Student: What is the target, and where does the binder sit?

Tutor: It is adenosine deaminase from Francisella tularensis. A nanobody is modelled against an aromatic patch and nearby methionines, with its CDR3 loop reaching between helices and strands. Every structure here is a computational estimate, as is every rise, fall or tie in binding.

Student: Here are the sequences, numbered sequentially rather than by an antibody scheme.

Target: MQTKEGLERVAFEFVEDHALDNVIYVEARFCPYFHRNQDLSYAEIIESISAGFARAKQKYDIEAGILVCGMYSLSDDINLELAELCTKYSQIVGYDVAGMDIAGDVSKVLPRTLEFLRNNNVKFTVHSGEFSSISNIKASILSGASRIGHGCNLYKTKDLDLLCEVIALLIDRNIHIESNVSSNVALGIVDSFENHSYQKMLADNISIALNTDDRLMLRNITMTDEYYNAYLKNNLSFEIWLL

Starting binder: QVQLVESGGGLVQPGGSLRLSCAASGSDFSRNIMGWYRQAPGKQRELVAHIAPNDQTNYADSVKGRFTISRDNAKNTVYLQMNSLKPEDTAVYYCNEERPPGLFIGSRSGGPYFSWGQGTQVTVSS

Modelled complex:
């Protein structure tokens, strides 16, 4: 059973662990819907986590923010309710549409949620191009996403005009690709399909952010010729993972 | 490791009924979204129904009023009761388990994951 005290403690320990790992900014990504019950409202969840962050910030030199996750597998009504939290709490720094993008077009699945996020200038990530085609990546960008989760199917299209269009949109709008790093991938298993697409994205000068599922360590990676050449060497794979 | 095993598929005449079962092992079943998806030949896999840990349900429009998803947390099993079956319901039905990102007591980094069963064939034909 989840309690306000338990959430505060977990939030404190989350930030503490990152501070001890020399992280200076972390985003806690979670879906409040799965923490809610009769005795624990959305407000109480956010406030308890914020209290844990505040206590950790008194002890460590670190900043922490909340990313509220919606899910493809939840209704637009539920996702909209979650998105509304982003305008009520300054500790919520963004929204994330998580889960499996099987439906293939986020704008058709979550139209009211996406409209709300745009109309209220909430920065958001959409997980896309993992279980769907480049078309969902495009739909996510055109819906106003500032970041794309995974995106590993970007280069699988045979429509080169569409590919060029989407790459141009990613660059022109400074949209970041969030790489979901697991321990197996982080140990240099770079020839997995997701990591292969990641290498191509760097070659195409696409901005990439590294994260793990429950924490996000954002660095604005702007590729220079020197950094790009260093990336093509196997040893840089570990530096990009750590950034 | 999570394993999902579907059962209950088969051949049925239009208007008939079937009940699918999916037994889960190796997961924290009660905290996860359980779902049924289906894939007809040559088509993309689509959501049929899912049930969240708080028992909220969601159905595709094409099955509302005919299909019912339920779960038994004591048996780690999710069910799909399919009534008034139509030829258009013919597909392989897949059980799915999805754990969203969360900060849970006693778990610091239970990142999101999902698992699929191997599927069970449902054929609706006269």
């Amino acid at each position: 059973m989840q309690t306000k005290e338990g959430l505060e403690r977990v939030a404190f320990e989350f930030v503490e662990d990152h501070a001890l790992d020399n992280v200076i900014y972390v985003e806690a990504r979670f879906c409040p819907y799965f923490h809610r019950n009769q005795d624990l409202s959305y407000a109480e969840i956010i406030e308890s986590i914020s209290a844990g962050f505040a206590r950790a910030k008194q002890k460590y030199d670190i900043e922490a923010g909340i990313l509220v996750c919606g899910m493809y597998s939840l209704s637009d009504d539920i996702n909209l309710e979650l998105a509304e939290l982003c305008t009520k709490y300054s500790q919520i720094v963004g929204y994330d549409v998580a889960g499996m993008d099987i439906a293939g077009d986020v704008s058709k699945v979550l139209p009211r949620t996406l409209e709300f996020l745009r109309n209220n200038n909430v920065k958001f990530t959409v997980h896309s191009g993992e279980f769907s085609s480049i078309s969902n990546i495009k739909a996510s960008i055109l819906s106003g996403a500032s970041r794309i989760g995974h995106g590993c199917n970007l280069y699988k299209t045979k429509d080169l005009d569409l590919l060029c269009e989407v790459i141009a949109l990613l660059i022109d709008r400074n949209i970041h690709i969030e790489s979901n790093v697991s321990s197996n991938v982080a140990l240099g298993i770079v020839d997995s399909f997701e990591n292969h697409s990641y290498q191509k994205m760097l070659a195409d000068n696409i901005s990439i952010a590294l994260n793990t599922d429950d924490r996000l360590m954002l660095r604005n990676i702007t590729m220079t010729d020197e950094y790009y050449n260093a990336y093509l060497k196997n040893n840089l794979s570990f530096e990009i993972w750590l950034l | 490791q999570v394993q999902l095993v579907e059962s209950g598929g088969g051949l049925v005449q239009p208007g008939g009924s079937l009940r699918l079962s999916c037994a889960a092992s190796g997961s924290d079943f009660s905290r996860n979204i359980m779902g049924w998806y289906r894939q007809a030949p040559g088509k993309q896999r689509e959501l049929v129904a899912h049930i969240a840990p708080n028992d909220q349900t969601n159905y595709a429009d094409s099955v509302k009023g005919r299909f019912t998803i339920s779960r038994d947390n004591a048996k780690n099993t999710v069910y799909l009761q399919m009534n008034s079956l139509k030829p258009e319901d013919t597909a392989v039905y897949y059980c799915n388990e999805e754990r969203p990102p969360g900060l849970f007591i006693g778990s610091r980094s239970g990142g999101p994951y999902f698992s699929w069963g191997q599927g069970t064939q449902v054929t609706v034909s006269s």

The start is our reference. In CDR3, take P to F at position 100, L to M at 103 and G to H at 111. The proline touches target F34, the leucine target F14, A28 and F30, and the glycine nothing steadily. Is this variant an improvement?

Tutor: No, a predicted regression. F100 spreads across target F30, F34 and M71, M103 moves toward L7 and V10, and H111 hydrogen-bonds to H150. However, the pose shifts and binder P101 loses its backbone bond to target C31, which may offset those gains.

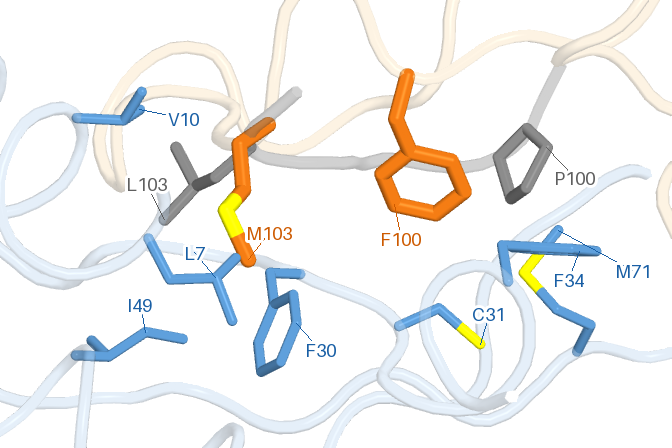
The swaps L to M at 103 and P to F at 100 near target L7, V10, F30 and F34, with old side chains gray, new ones orange and target residues blue. Here and below, any dashes link polar atoms that lie close in one sampled model; some don't hold up in repeat predictions, and the text doesn't count them.

Student: Does P to F at position 112, a CDR3 residue without steady contact, leave binding unchanged?

Tutor: No, predicted binding goes up, and this becomes the reference. The binder repositions, with F112 against target F34 and M71. Covering those greasy side chains probably pays.

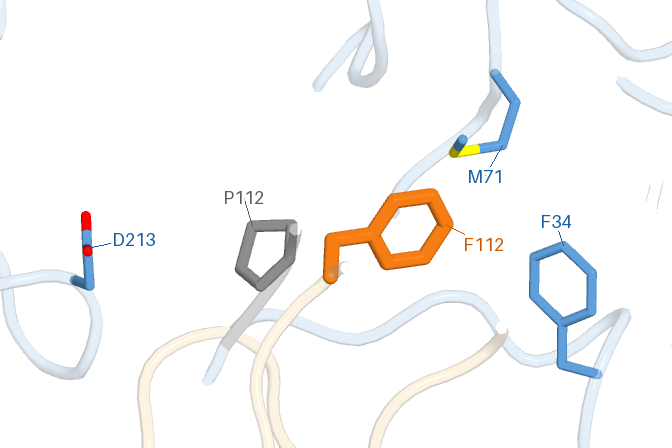
The swap P to F at 112 beside target F34 and M71.

Student: Binder I105 now pairs backbones with target R29 and touches R29, F30 and C69. Is I to M at position 105 a gain?

Tutor: No, it is predicted to lose binding. The pose changes and M105 has no lasting contact. Branched isoleucine favors an extended backbone, which may help the pairing in this setting.

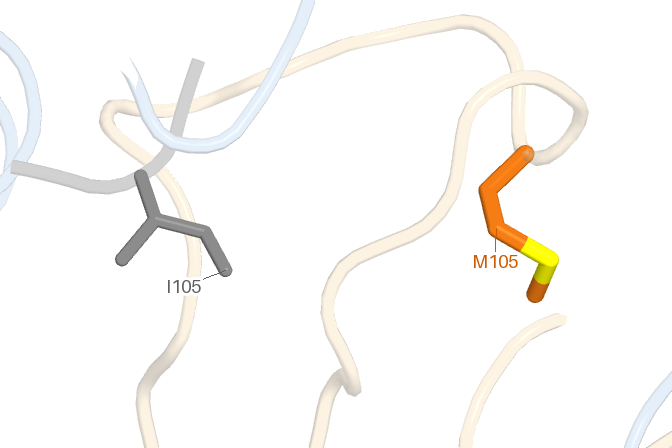
The swap I to M at 105, with the old binder laid onto the new pose.

Student: Does G to D at position 111, still without steady contact, improve binding?

Tutor: No, the prediction is a regression. D111 lands near target D213, and binder L103 leaves target L7 and H35 as the pose moves. Repulsion between the acids is a plausible cause.

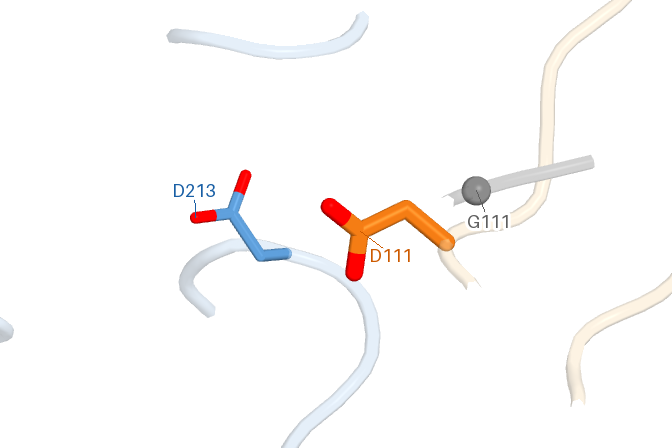
The swap G to D at 111 near target D213.

Student: Next come P to Y at position 53 and N to D at 54 in CDR2, with R to G at 108 in CDR3. The proline rests on target Y33, the asparagine grazes it, and the arginine holds nothing steadily. Is binding unchanged?

Tutor: No, predicted binding rises greatly, giving a new reference. In an altered pose, Y53 lies against target Y33 and F34 and hydrogen-bonds to the Y33 backbone. D54 hydrogen-bonds to Y33 and forms a salt bridge with R36, while G108 only brushes the target. Aromatic packing beside a charge pair seems well suited here, though no swap is isolated.

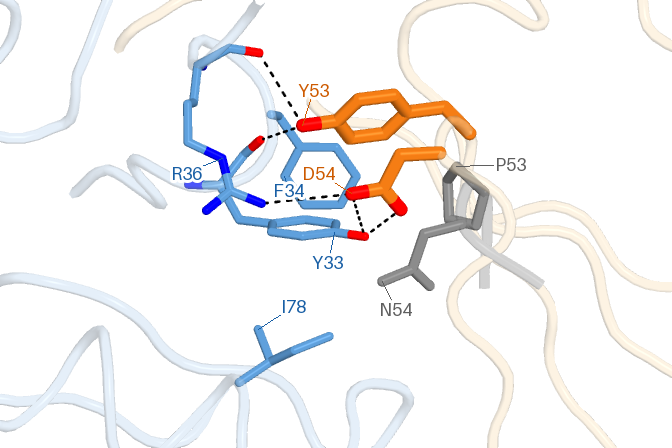
The swaps P to Y at 53 and N to D at 54 with target Y33, F34 and R36.

Student: Consider E to T at position 98, G to H at 108 and F to A at 112. The CDR3 glutamate bonds to target S73 and touches M100, the glycine skims H150 and N180, and the phenylalanine covers F34 and M71. Is that a gain?

Tutor: No, a large predicted loss. T98 and A112 scarcely reach the target, H108 finds no stable partner, and the pose shifts. The smaller side chains probably leave the methionine region poorly filled.

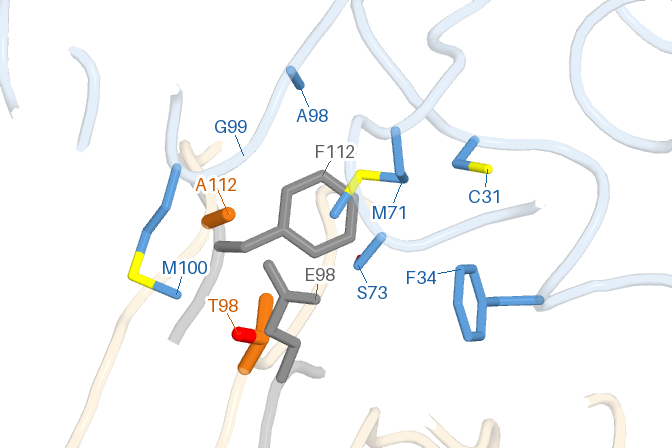
The swaps E to T at 98 and F to A at 112 near target F34, M71, S73 and M100.

Student: What about D to M at position 54, Q to M at 56, N to H at 58 and G to T at 108? The first three engage target Y33 and R36, I78, and S75 respectively, while the glycine makes glancing contacts. An improvement?

Tutor: No, a steep predicted regression. Of these, only M56 holds a contact, with target Y33. The pose moves, and the salt bridge and binder Y53's backbone bond disappear. Dismantling that polar network likely contributes.

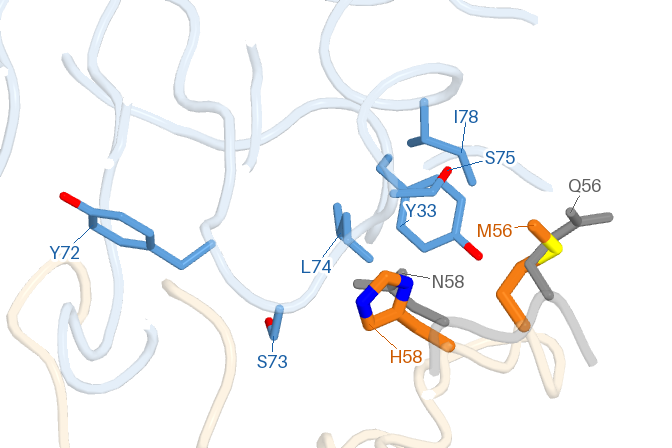
The swaps N to H at 58 and Q to M at 56 near target Y33, S75 and I78.

Student: Take H to T at position 50, Y to W at 53, N to I at 96 and E to Y at 98. The histidine and glutamate bond to target S73, the tyrosine grips Y33 and F34, and the asparagine grazes M100. Does binding stay level?

Tutor: No, it is predicted to fall. I96 and Y98 pack against target M100, and T50 keeps the S73 backbone bond. But the hydrogen bonds from positions 53 and 98 vanish, and added bulk may not repay them.

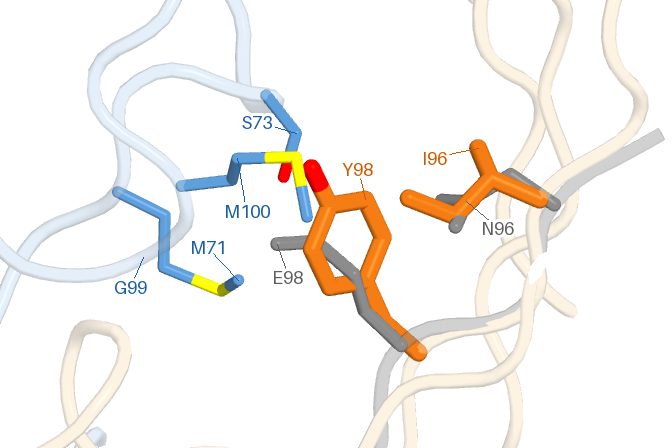
The swaps E to Y at 98 and N to I at 96 near target M71, S73 and M100.

Student: Now R to I at position 31 in CDR1, Y to L at 53, S to H at 107 and F to V at 112. The arginine brushes target F34 and H35, the serine skims residues including R29 and D213, and both aromatics touch F34. A gain?

Tutor: No, predicted binding drops sharply. I31 only grazes target F34 and H107 has no steady contact. L53 still touches Y33 and F34, but V112 misses F34, and binder D54 loses its hydrogen bond to Y33. A weakened hold on the aromatic patch may be responsible.

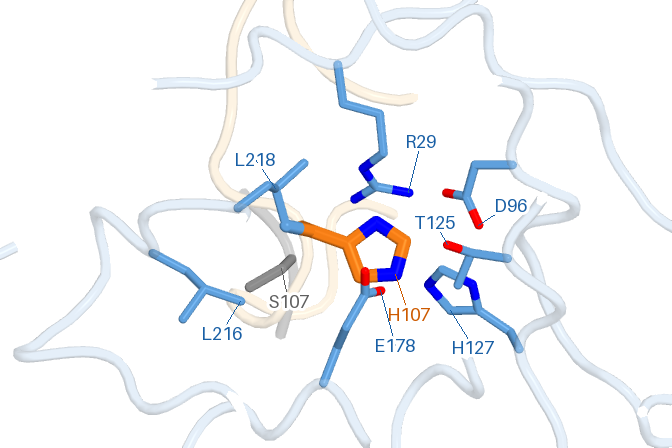
The swap S to H at 107 amid target R29, H127 and E178.

Student: Try I to M at position 105, G to N at 106 and S to G at 109. The isoleucine pairs with target R29 and touches F30, the glycine grazes D214, and the serine grazes E130 and H150. Is this better?

Tutor: No, predicted binding is neither better nor worse, so the reference stays. M105 keeps the R29 pairing this time, N106 bonds to the backbone of target E27, and G109 brushes D213. Methionine seems tolerable when the pairing survives.

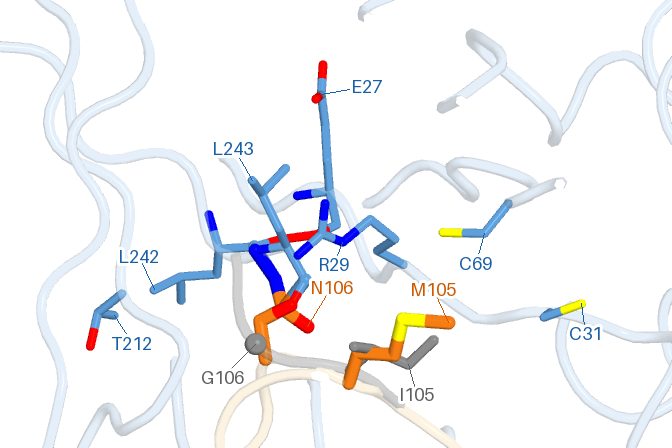
The swaps I to M at 105 and G to N at 106 near target E27, R29 and C69.

Student: Binder F104 nestles among target V10, A11, F14, A28, F30, I49 and F53. Does F to M at position 104 leave binding unchanged?

Tutor: No, computed binding goes down. M104 retains only F14, the pose shifts, and binder I105 loses its backbone pairing. The ring probably both fills the pocket and steadies the loop.

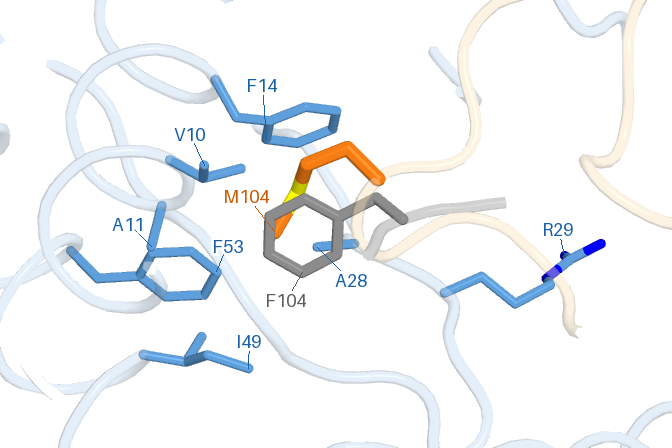
The swap F to M at 104 among target V10, F14, I49 and F53.

Student: Take H to S at position 50, I to M at 105, G to D at 111 and F to Y at 114. The histidine bonds to target S73, the isoleucine pairs with R29, the glycine has no steady partner, and the phenylalanine touches G99 and M100. Does this gain binding?

Tutor: Yes, a predicted gain, and it becomes the reference. S50 and M105 keep the backbone bonds, Y114 adds target F131, and D111 hydrogen-bonds to H127 despite the like charge of nearby E130. Binder N58 also bonds to the S73 backbone. The swaps at 105 and 111 each hurt alone earlier, so context apparently matters.

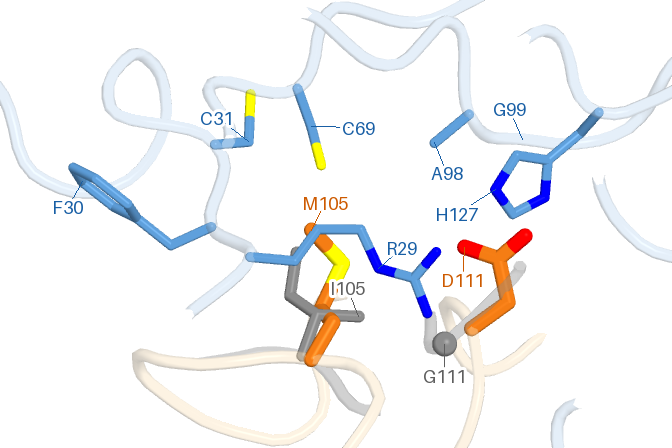
The swaps I to M at 105 and G to D at 111 near target R29, F30 and H127.

Student: Next are I to T at position 33, E to Q at 98, S to T at 107 and D to E at 111. The CDR1 isoleucine touches target F34 and L74, the glutamate M71, M100 and S73, the serine faintly F14 and D213, and the aspartate H127. An improvement?

Tutor: No, a predicted regression. T107 adds a backbone bond with target D213, but T33 makes only faint contacts, Q98 leaves the methionines, and E111 loses H127 while remaining near E130. Lost packing and an uncompensated charge could explain it.

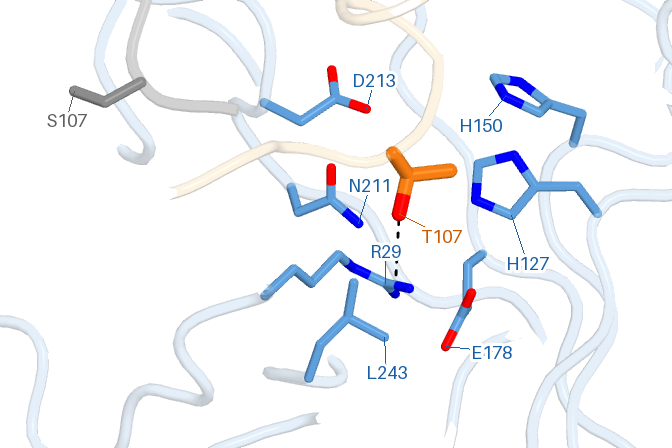
The swap S to T at 107 near target R29 and D213, with the old binder laid onto the new pose.

Student: Binder F112 still covers target F34 and M71. Does F to I at position 112 leave binding unchanged?

Tutor: Yes, essentially unchanged in the prediction, and the reference stays. I112 reaches both residues, suggesting that hydrophobic coverage matters more than a ring.

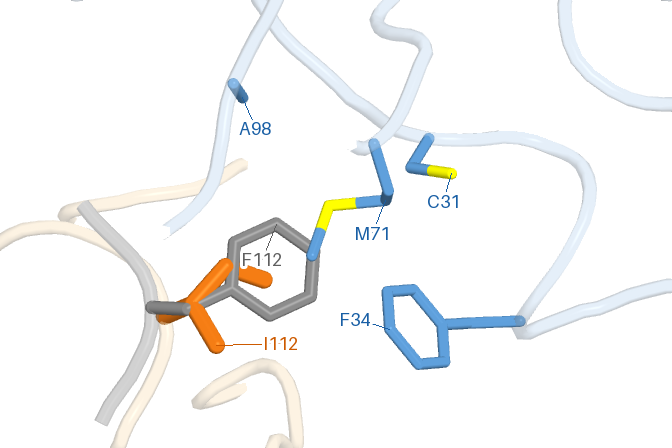
The swap F to I at 112 beside target F34 and M71.

Student: Consider I to H at position 33, M to D at 105 and F to L at 112. These touch target F34 and L74, R29 and F30, and F34 and M71 respectively. A gain?

Tutor: No, a large predicted loss. H33 keeps target F34 and bonds to S73, but in the shifted pose D105 loses its contacts and L112 meets only G99. Giving up two CDR3 holds at once is probably costly.

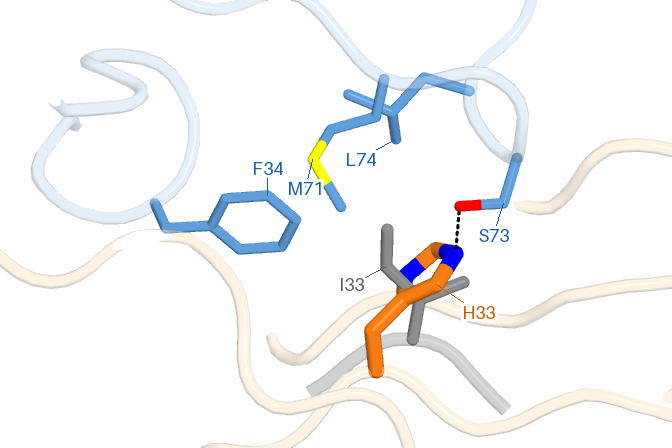
The swap I to H at 33 near target F34, S73 and L74.

Student: Which design is best overall?

Tutor: The last reference, predicted to bind far better than the start, with a confidently modelled interface. It carries the new residues S50, Y53, D54, M105, G108, D111, F112 and Y114.

Final binder: QVQLVESGGGLVQPGGSLRLSCAASGSDFSRNIMGWYRQAPGKQRELVASIAYDDQTNYADSVKGRFTISRDNAKNTVYLQMNSLKPEDTAVYYCNEERPPGLFMGSGSGDFYYSWGQGTQVTVSS

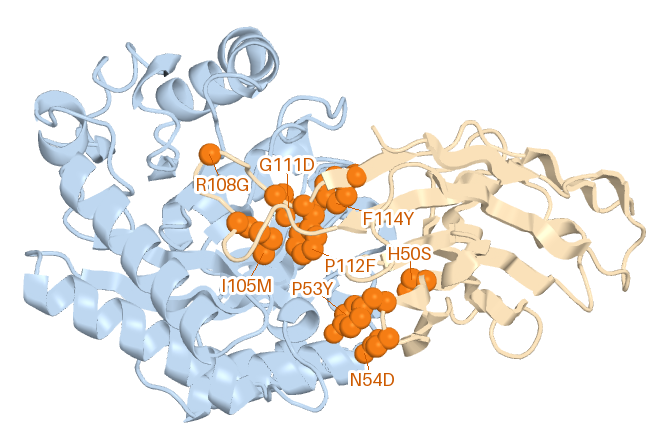
The whole final complex, with the target pale blue, the binder pale orange and the changed side chains as orange spheres.

Student: So what does this target want from a binder?

Tutor: The predictions favor phenylalanine at binder 104 in the pocket around target F14, with L103 alongside and position 105 pairing backbones with target R29. At 112 they favor phenylalanine or isoleucine spanning target F34 and M71.

On less direct evidence, they favor binder Y53 and D54 against target Y33 and R36, hydrogen bonds from 50 and 98 to target S73, and aromatics at 37, 114 and 116 over target M100. They disfavor shrinking the hydrophobic anchors, disrupting the backbone pairing, and placing an acid near target D213 or E130 without a compensating bond.